Side-chain replacements in a nanobody against a bacterial hemerythrin domain protein

The starting design was a nanobody of 118 residues, modelled against a helical surface of a hemerythrin domain-containing protein from Acidithiobacillus ferriphilus. All structures and effects described here came from a prediction model and may not reflect real binding. Residues are numbered sequentially along each chain, without an antibody numbering scheme.

Target sequence: TRIRRYFHMAGPAHHADEENQLFPWLLARPDFPSMLRAVVRNLTDQHRQLEGAWRVLDADLLAVESGEQPEALHLEPFISMNRAHVALENGEIFPVAEKLLEEGVARRLGAAMAKRRAEES

Starting nanobody: QVQLVESGGGLVQPGGSLRLSCVDSRSTLGINYMNWYRQAPGKERELVAALIPYWQPLYADSVKGRFTISRDNAKNTVYLQMRDLKPEDTAVYYCNLVNVRTQERTPWGQGTQVTVSS

The predicted pose of the binder on its target:
Amino acid sequence: TRIRRYFHMAGPAHHADEENQLFPWLLARPDFPSMLRAVVRNLTDQHRQLEGAWRVLDADLLAVESGEQPEALHLEPFISMNRAHVALENGEIFPVAEKLLEEGVARRLGAAMAKRRAEES
Amino acid sequence: QVQLVESGGGLVQPGGSLRLSCVDSRSTLGINYMNWYRQAPGKERELVAALIPYWQPLYADSVKGRFTISRDNAKNTVYLQMRDLKPEDTAVYYCNLVNVRTQERTPWGQGTQVTVSS
Repeated sequence: TRIRRYFHMAGPAHHADEENQLFPWLLARPDFPSMLRAVVRNLTDQHRQLEGAWRVLDADLLAVESGEQPEALHLEPFISMNRAHVALENGEIFPVAEKLLEEGVARRLGAAMAKRRAEES
Repeated sequence: QVQLVESGGGLVQPGGSLRLSCVDSRSTLGINYMNWYRQAPGKERELVAALIPYWQPLYADSVKGRFTISRDNAKNTVYLQMRDLKPEDTAVYYCNLVNVRTQERTPWGQGTQVTVSS
């Protein structure tokens, strides 16, 4: 269950936050680099594939917990796929998102102070 | 220490082709994701293509169908095959590796100039 907890920390809830909040916010901005739009679509597709791979692995882990003998655990392919996915997000998307957010925060601080919708990441 | 050298650029007419190479004589390409970026005059460096372990290659929309990223592990070389080149592809092209475990990026090299002009 540390493996199952690991996925919850980096898995579907994290994917949903990106897909429901971060990615739409980036895509709506006129200053978002157009070449990164393909990256966002690719990351969204990768989320589905990772969630599918996790469901298979989770079923195998539950079987082991109940005393069954699975043929093989596909842990290493899942870990490798997830690491490459996270590296792509950290290398290509998050730096741009951070820069755009910082510019937005600076603009708001120059306006009225009563409007504090903190959007720092 | 990783040392990346880009080559294969040049002057080409619209519709032409070039193949860029990126050589690393000191390391394996194994667990790194590998990128090609480009930087046109007065613009920021931008991602063009990525070769990602365990995933399909990624391409910017502006180059899809025209560019192909690949690698040759025996030669420690990453390629960018560019076809149907357009004036807007004019830029200095850079390759870069990112270690997927540490997320460290290799230093930027000198790049290779691609110029597409009549």

The nanobody used all three binding loops and part of its framework. In CDR2, I52, Y54, W55 and L58 covered a partly hydrophobic stretch that included the target's V39, L50, M81 and L88. Y33 in CDR1 and Y37 in the framework hydrogen-bonded to the target's E92, while R105 in CDR3 formed a salt bridge with it. Elsewhere in the framework, E46 and A60 rested against the target's M35, and D61 paired with the target's R41. Each round made replacements in the working design, meaning the best one so far, and was judged against it.

Round 1 tried P53G/Y59A/R101I/R105V. P53 and Y59 only grazed the target's A84 and A38, respectively, and R101 sat near the like-charged R83. R105, besides its salt bridge, hydrogen-bonded to the backbone of the target's G91. The model suggested that the set severely hindered recognition of the target. The variant could not be placed reliably, so it had no contacts to inspect. Valine cannot make arginine's polar bonds and glycine loosens a loop that proline stiffens, so either may have contributed.

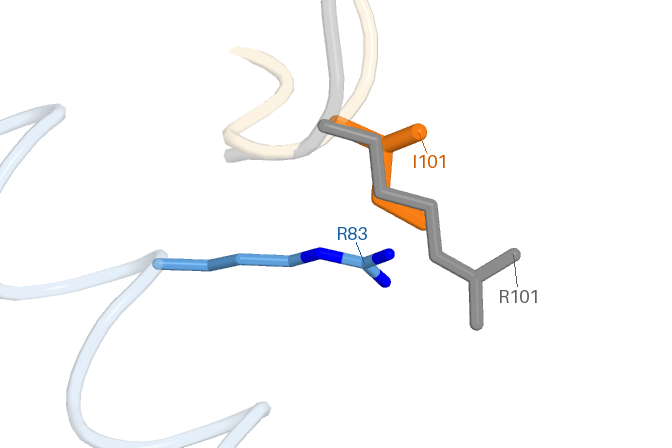
R101I near the target's R83, laid onto the earlier design's pose, with the old side chain gray, the new one orange and target residues blue. In every panel, a dashed line is a polar contact in that particular model; the description keeps to bonds found in a majority of the models.

Round 2 introduced N35W/Y54I/W55Q/Q103T. N35 brushed the target's E92, Y54 lay against S80 and M81, and Q103 met A87 and hydrogen-bonded to N90. W55 spanned the target's Q46, Q49, L50 and M81, with a hydrogen bond to the M81 backbone. Per the model, the combination probably lowered affinity a great deal. No dependable complex emerged. Removing two neighboring rings may have cost too much buried surface, though the bulky tryptophan at 35 could also have interfered.

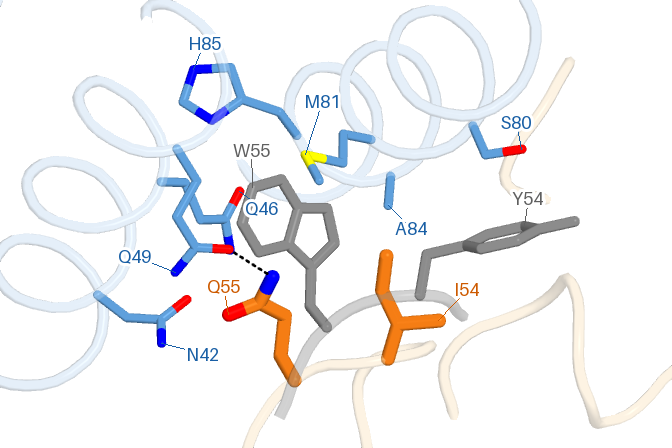
W55Q and Y54I beside the target's Q46, Q49, S80 and M81.

Round 3 made the single replacement Q56N, at a CDR2 residue with no lasting target contact. With this change, recognition was expected to continue essentially unaltered, and the starting design was kept. Asparagine also stayed clear of the target, while the nanobody's R101 settled against R83. Shortening an amide that was not touching the target presumably left little to gain or lose.

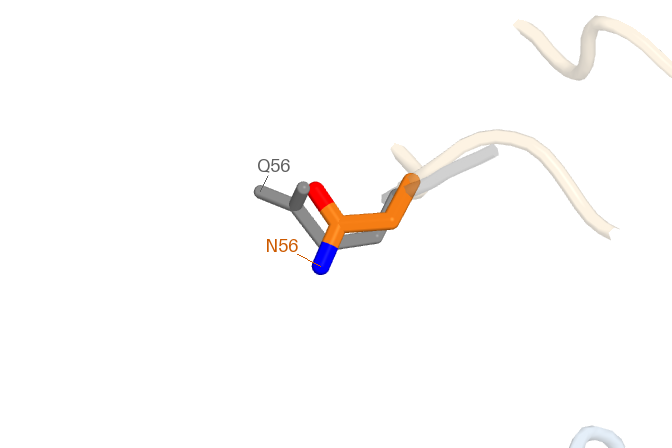
Q56N, with no target residue close enough to be drawn.

Round 4 combined I52V/Y54I/W55L/Q103L. I52 leaned on the target's L88, Y54 and W55 flanked M81, and Q103 bonded to N90. For this variant, the predicted strength of binding shrank sharply. The model found no trustworthy placement. All the new side chains were hydrophobic, but isoleucine and leucine lack the broad faces of rings, and leucine cannot keep glutamine's hydrogen bond. Either loss could have mattered.

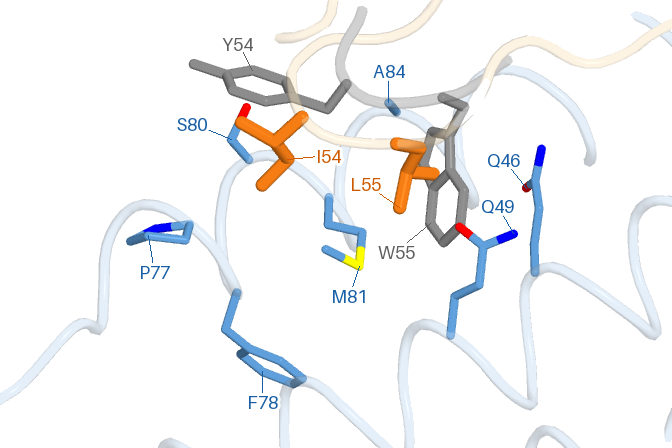
W55L and Y54I near the target's Q46, Q49, S80 and M81.

Round 5 tested I52L/Y54F/Y59N/R105G. The old residues touched, in order, the target's L88, the S80 and M81 pair, the edge of A38, and G91 and E92. The model suggested that these replacements greatly hindered recognition. The binding position became uncertain. Glycine removed the charged side chain at 105 altogether, a plausible cause, although even the conservative replacements could not be cleared.

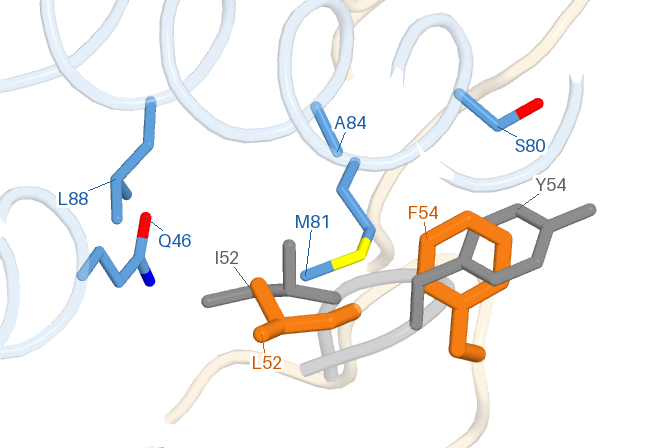
Y54F and I52L, laid onto the earlier design's pose, near the target's S80, M81 and L88.

Round 6 brought in I52V/L58F/V100L/R105M. I52 met the target's L88, L58 lay across A38, V39 and N42, V100 touched A84, and R105 paired with E92. According to the model, affinity probably fell steeply. No credible arrangement of the two proteins was found. Methionine has much of arginine's length without its charge, and the larger residues at 58 and 100 may have crowded the helices.

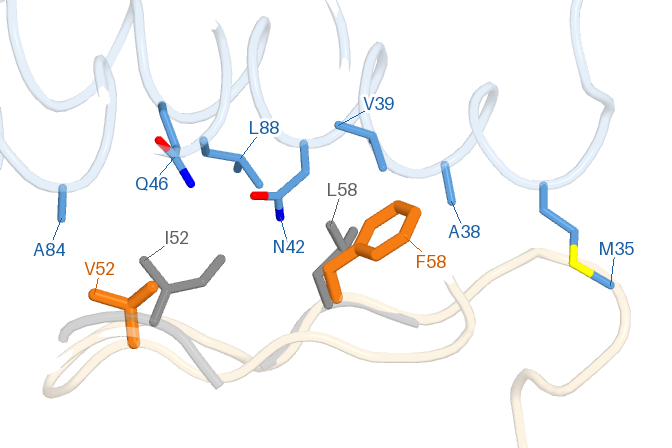
L58F and I52V, laid onto the earlier design's pose, near the target's A38, V39, N42 and L88.

Round 7 paired I52V/L58I, changing the residues that faced the target's L88 and its A38, V39 and N42. With both made, recognition was expected to improve, and this became the working design. V52 kept L88 and added A84, I58 kept all of leucine's partners, and the nanobody's Y33 now lay against E92 as well as bonding to it. Compact, beta-branched side chains may have let CDR2 sit more snugly, though the credit belonged to the pair. The result also showed that I52V alone was unlikely to explain rounds 4 and 6.

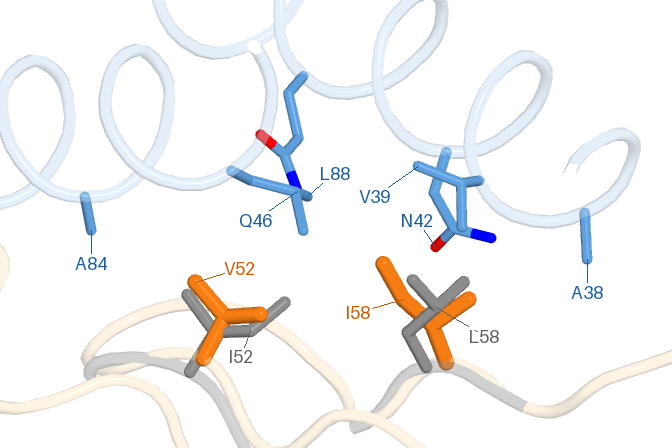
L58I and I52V against the target's A38, V39, N42, A84 and L88.

Round 8 tried V52D/Y54Q/V100I/R105Q. V52 touched the target's A84 and L88, Y54 touched S80 and M81, V100 now reached R83, A84 and A87, and R105 held G91 and E92. The computed strength of binding dropped by a wide margin. The variant had no reliable docking position. Burying aspartate against nonpolar residues is costly because it must shed water without gaining a partner, and the missing ring and salt bridge may have added to that cost.

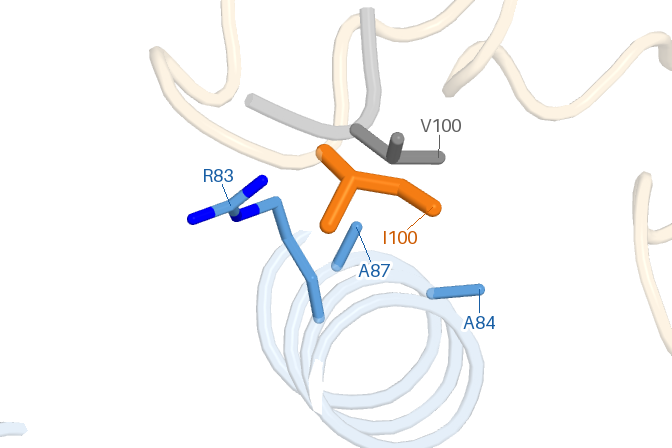
V100I, laid onto the earlier design's pose, beside the target's R83, A84 and A87.

Round 9 introduced V52F/Y54I/W55T/R105T, replacing the valine by the target's A84 and L88, both rings around M81, and the arginine at E92. The model suggested that recognition was badly hindered. It could not settle on a complex. Phenylalanine may have overfilled the space at 52 while the smaller residues left gaps nearby, but these effects could not be separated.

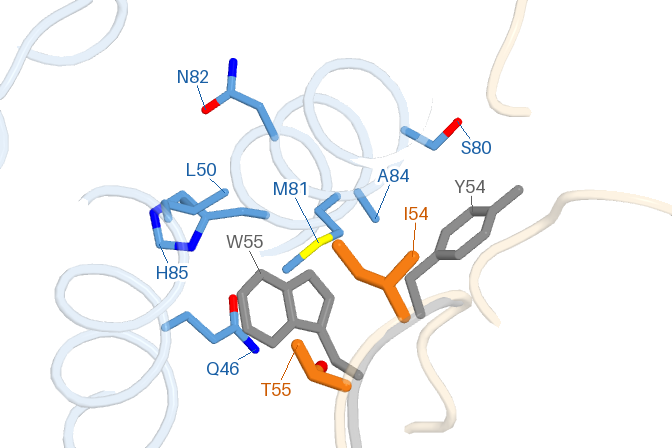
W55T and Y54I, laid onto the earlier design's pose, near the target's Q46, L50, S80 and M81.

Round 10 tested Y54F/Y59D/V100T/Q103S. Y54 rested on the target's S80 and M81, Y59 skimmed A38, V100 met R83, A84 and A87, and Q103 met A87 and bonded to N90. Per the model, the set probably lowered affinity. F54 kept only S80, D59 remained marginal, and T100 lost R83. S103 hardly reached N90 and made no hydrogen bond, as might be expected of so short a side chain. The decline probably reflected this general thinning of contact.

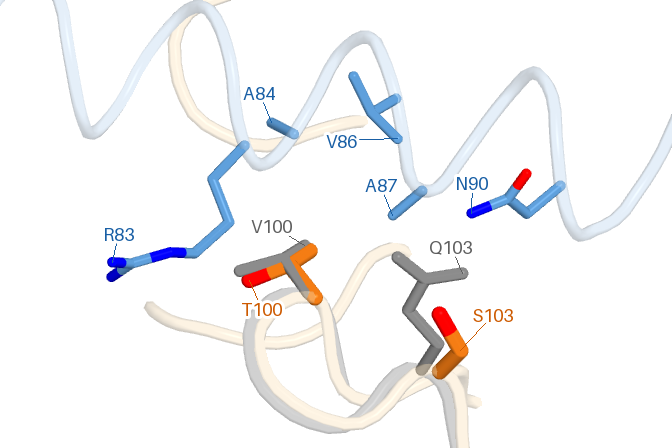
V100T and Q103S facing the target's R83, A84, A87 and N90.

Round 11 made W55Y alone. The tryptophan had covered the target's Q46, Q49, L50 and M81 and bonded to the M81 backbone. Recognition was predicted to improve with this replacement, and it joined the working design. Tyrosine kept the hydrogen bond and traded L50 for H85. The backbone of the nanobody's Q56 gained a hydrogen bond to N42, while V52 lost A84. The smaller ring probably fitted better between the helices and allowed the loop's backbone to approach.

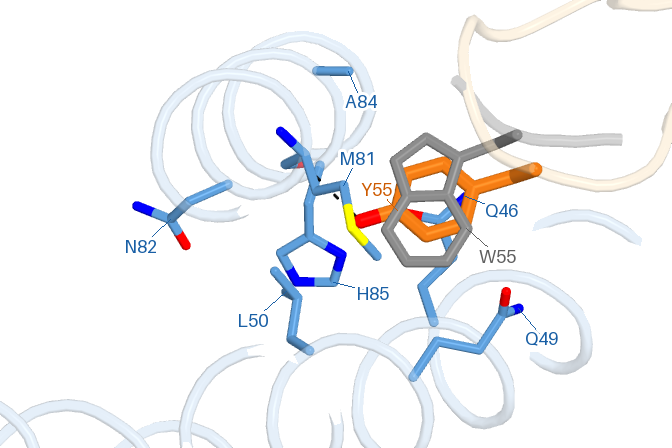
W55Y among the target's Q46, Q49, L50, M81 and H85.

Round 12 made V52L, where valine now touched only the target's L88. For this variant, the modelled strength of binding shrank. Leucine added A84, and the nanobody's Y37, Y54 and R101 gained contacts with E92, P77 and R83, respectively. However, Y33 lost its hold on E92 and Y55 lost H85. The extra bulk seemed to shift the surrounding interface, a reminder that new contacts need not mean a better fit.

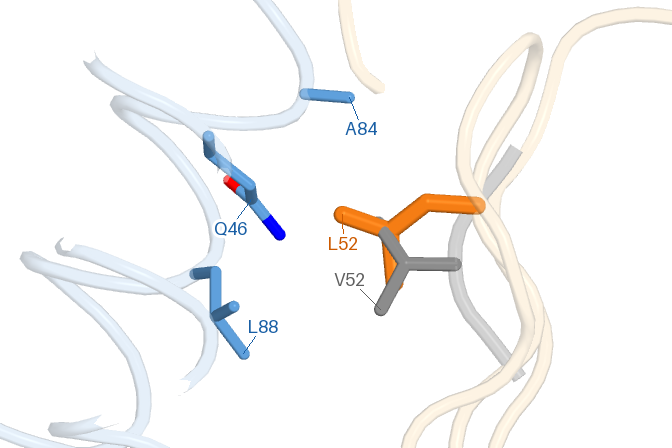
V52L near the target's Q46, A84 and L88.

Round 13 combined P53V/R105H. P53 lightly touched the target's A84, and R105 bonded to G91 and E92. The model suggested that the pair hindered recognition. V53 made no steady contact, and H105 only skimmed arginine's former partners. V52 regained A84, but Y33 no longer lay against E92, and a salt bridge between the nanobody's E44 and the target's K99 disappeared. Histidine is shorter than arginine and mostly neutral, which probably made it a poor partner for glutamate, although losing the proline may also have counted.

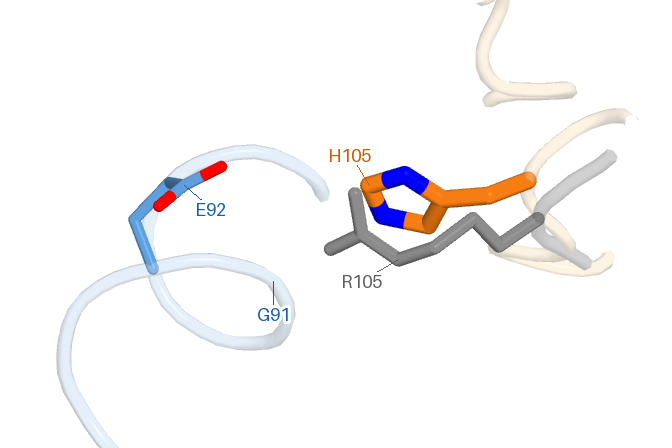
R105H beside the target's G91 and E92.

Round 14 tried R101S, at the arginine lying close to the target's R83. Per the model, this probably did not alter affinity much, and the working design kept R101. Serine made only faint contact with R83, and the nanobody's Y54 picked up A84. Relieving the like-charge pairing brought no clear benefit, perhaps because flexible arginines at the edge of an interface are screened by water.

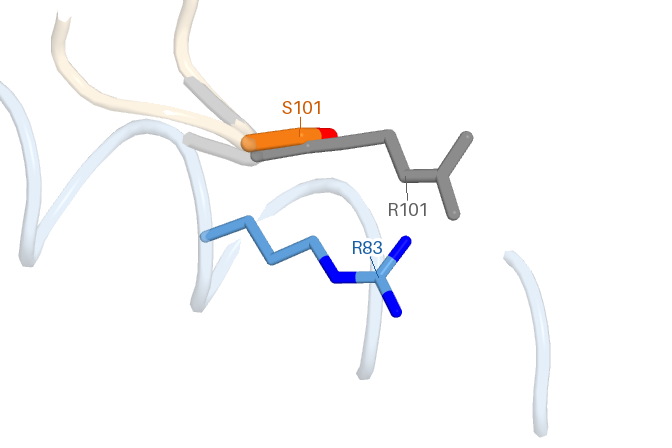
R101S next to the target's R83.

Round 15 introduced Y33G/N35G/Y54L/Y55F. Y33 covered the target's A87, L88 and E92 and bonded to E92, which N35 grazed. Y54 met S80 and M81, while Y55 met Q46, Q49, M81 and H85 and bonded to the M81 backbone. Recognition was expected to deteriorate severely. Neither glycine held the target, and R105 lost its bond to G91, although Y37 gained contact with E92. L54 kept its partners, and F55 added L50 while giving up the hydrogen bond. The glycines probably left a hollow over A87 and L88 and may have loosened CDR1.

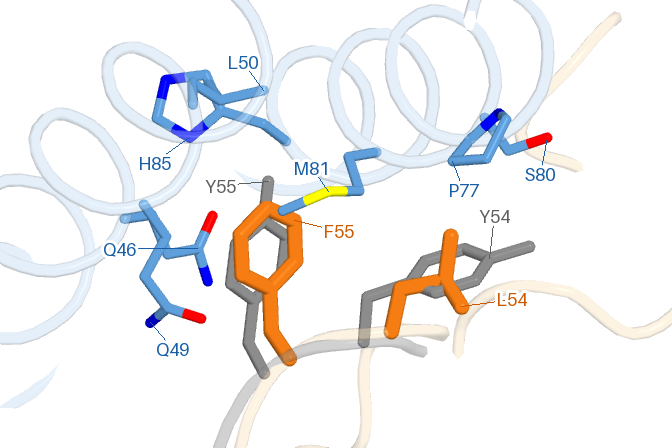
Y55F and Y54L near the target's Q46, Q49, L50, S80, M81 and H85.

Round 16 tested Y33I/N35T/Y54F/Y55F. As before, Y33 covered the target's A87, L88 and E92, N35 grazed E92, and Y54 and Y55 flanked M81. The predicted strength of binding grew, and this became the working design. I33 kept A87 and L88, T35 stood clear, F54 added A84, and F55 exchanged H85 for L50. The nanobody's Y37, L47 and I58 gained contacts with E92, V39 and L88, respectively. The hydrogen bonds from 33 and 55 were gone, so closer nonpolar packing apparently outweighed them. Since round 15 shared Y55F, the contrast between the two arose at 33, 35 or 54.

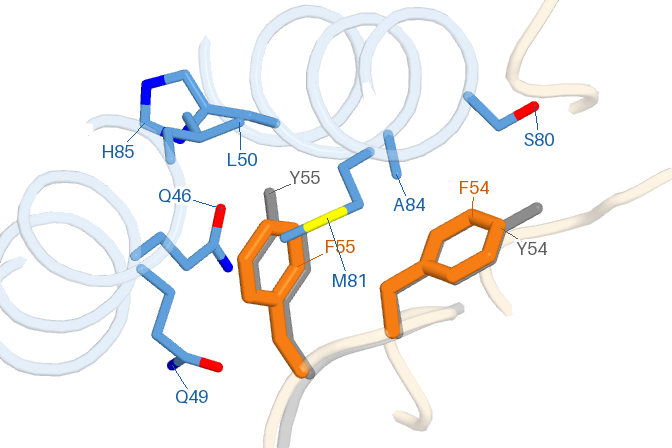
Y55F and Y54F against the target's Q46, Q49, L50, S80, M81 and A84.

Round 17 tried V52H/F54L/F55W/I58L. V52 touched the target's L88, and F54 touched S80, M81 and A84. F55 covered Q46, Q49, L50 and M81, while I58 spanned A38, V39, N42 and L88. The model suggested that the set strongly hindered recognition. H52 met A84 instead of L88, L54 traded A84 for P77, and L58 kept only V39 and N42. W55 restored the bond to M81 and I33 gained A84, but L47 lost V39 and Q56 lost its bond to N42. A larger, polar residue at 52 may have pushed CDR2 out of position, though two reversions to starting residues came with it.

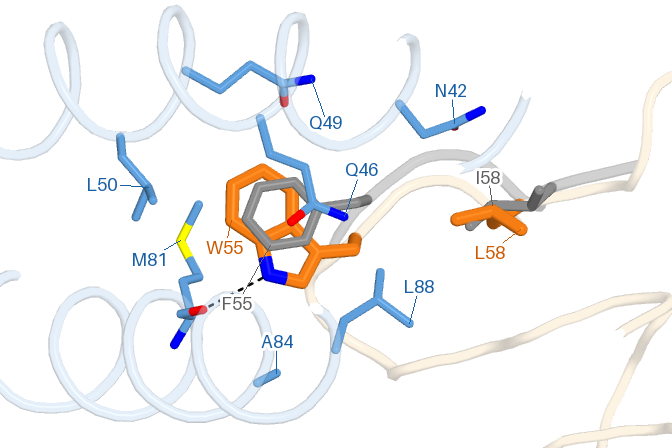
F55W and I58L near the target's N42, Q46, Q49, L50, M81 and L88.

Round 18 paired V52K/F54H. Valine lay against the target's L88, and phenylalanine against S80, M81 and A84. Per the model, the pair probably lowered affinity drastically. No convincing complex formed. Both replacements put polar groups against a largely nonpolar patch, and lysine's length and charge were likely hard to accommodate.

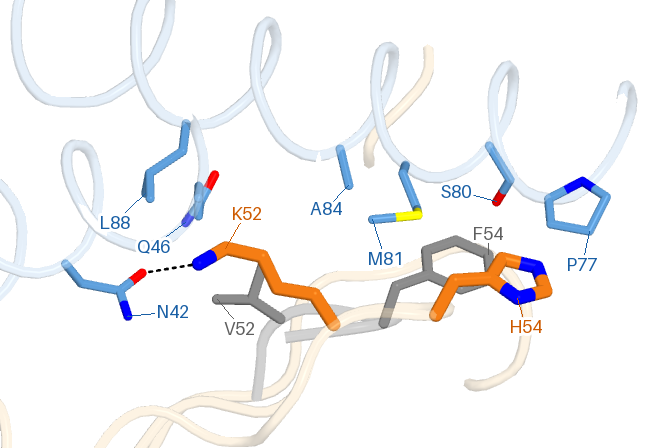
F54H and V52K near the target's S80, M81, A84 and L88.

The best design overall came from round 16 and carried Y33I/N35T/I52V/Y54F/W55F/L58I relative to the start. The model placed it with confidence and predicted far better binding than for the starting nanobody.

Final nanobody: QVQLVESGGGLVQPGGSLRLSCVDSRSTLGINIMTWYRQAPGKERELVAALVPFFQPIYADSVKGRFTISRDNAKNTVYLQMRDLKPEDTAVYYCNLVNVRTQERTPWGQGTQVTVSS

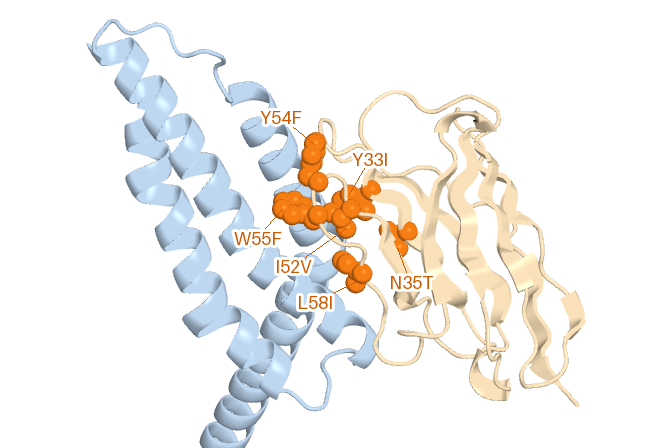
The whole final complex, with the target pale blue, the nanobody pale orange and the side chains that differ from the start as orange spheres.

For this target, the predictions favored a closely fitted hydrophobic CDR2. Position 52 did best with a small valine against the target's L88. Leucine there was worse, and aromatic or charged residues appeared only in much poorer variants. Isoleucine suited 58, across the target's A38, V39, N42 and L88. Positions 54 and 55 favored single aromatic rings around the target's M81, with tyrosine beating tryptophan at 55 and phenylalanine occupying both in the best design. At 33, isoleucine was enough to cover the target's A87 and L88.

Around that core, the predictions favored keeping the nanobody's R105 and Y37 at the target's E92, Q103 at N90, and V100 against R83, A84 and A87. Every variant that replaced 100, 103 or 105 fared worse, although always alongside other changes. The framework contacts with the target's M35 and R41 persisted but were never tested, and the replacements at 56 and 101 made little difference. The changes the model most discouraged were adding bulk or charge at 52, removing the rings at 54 and 55, reducing 33 and 35 to glycine, and taking the positive charge away from the target's E92.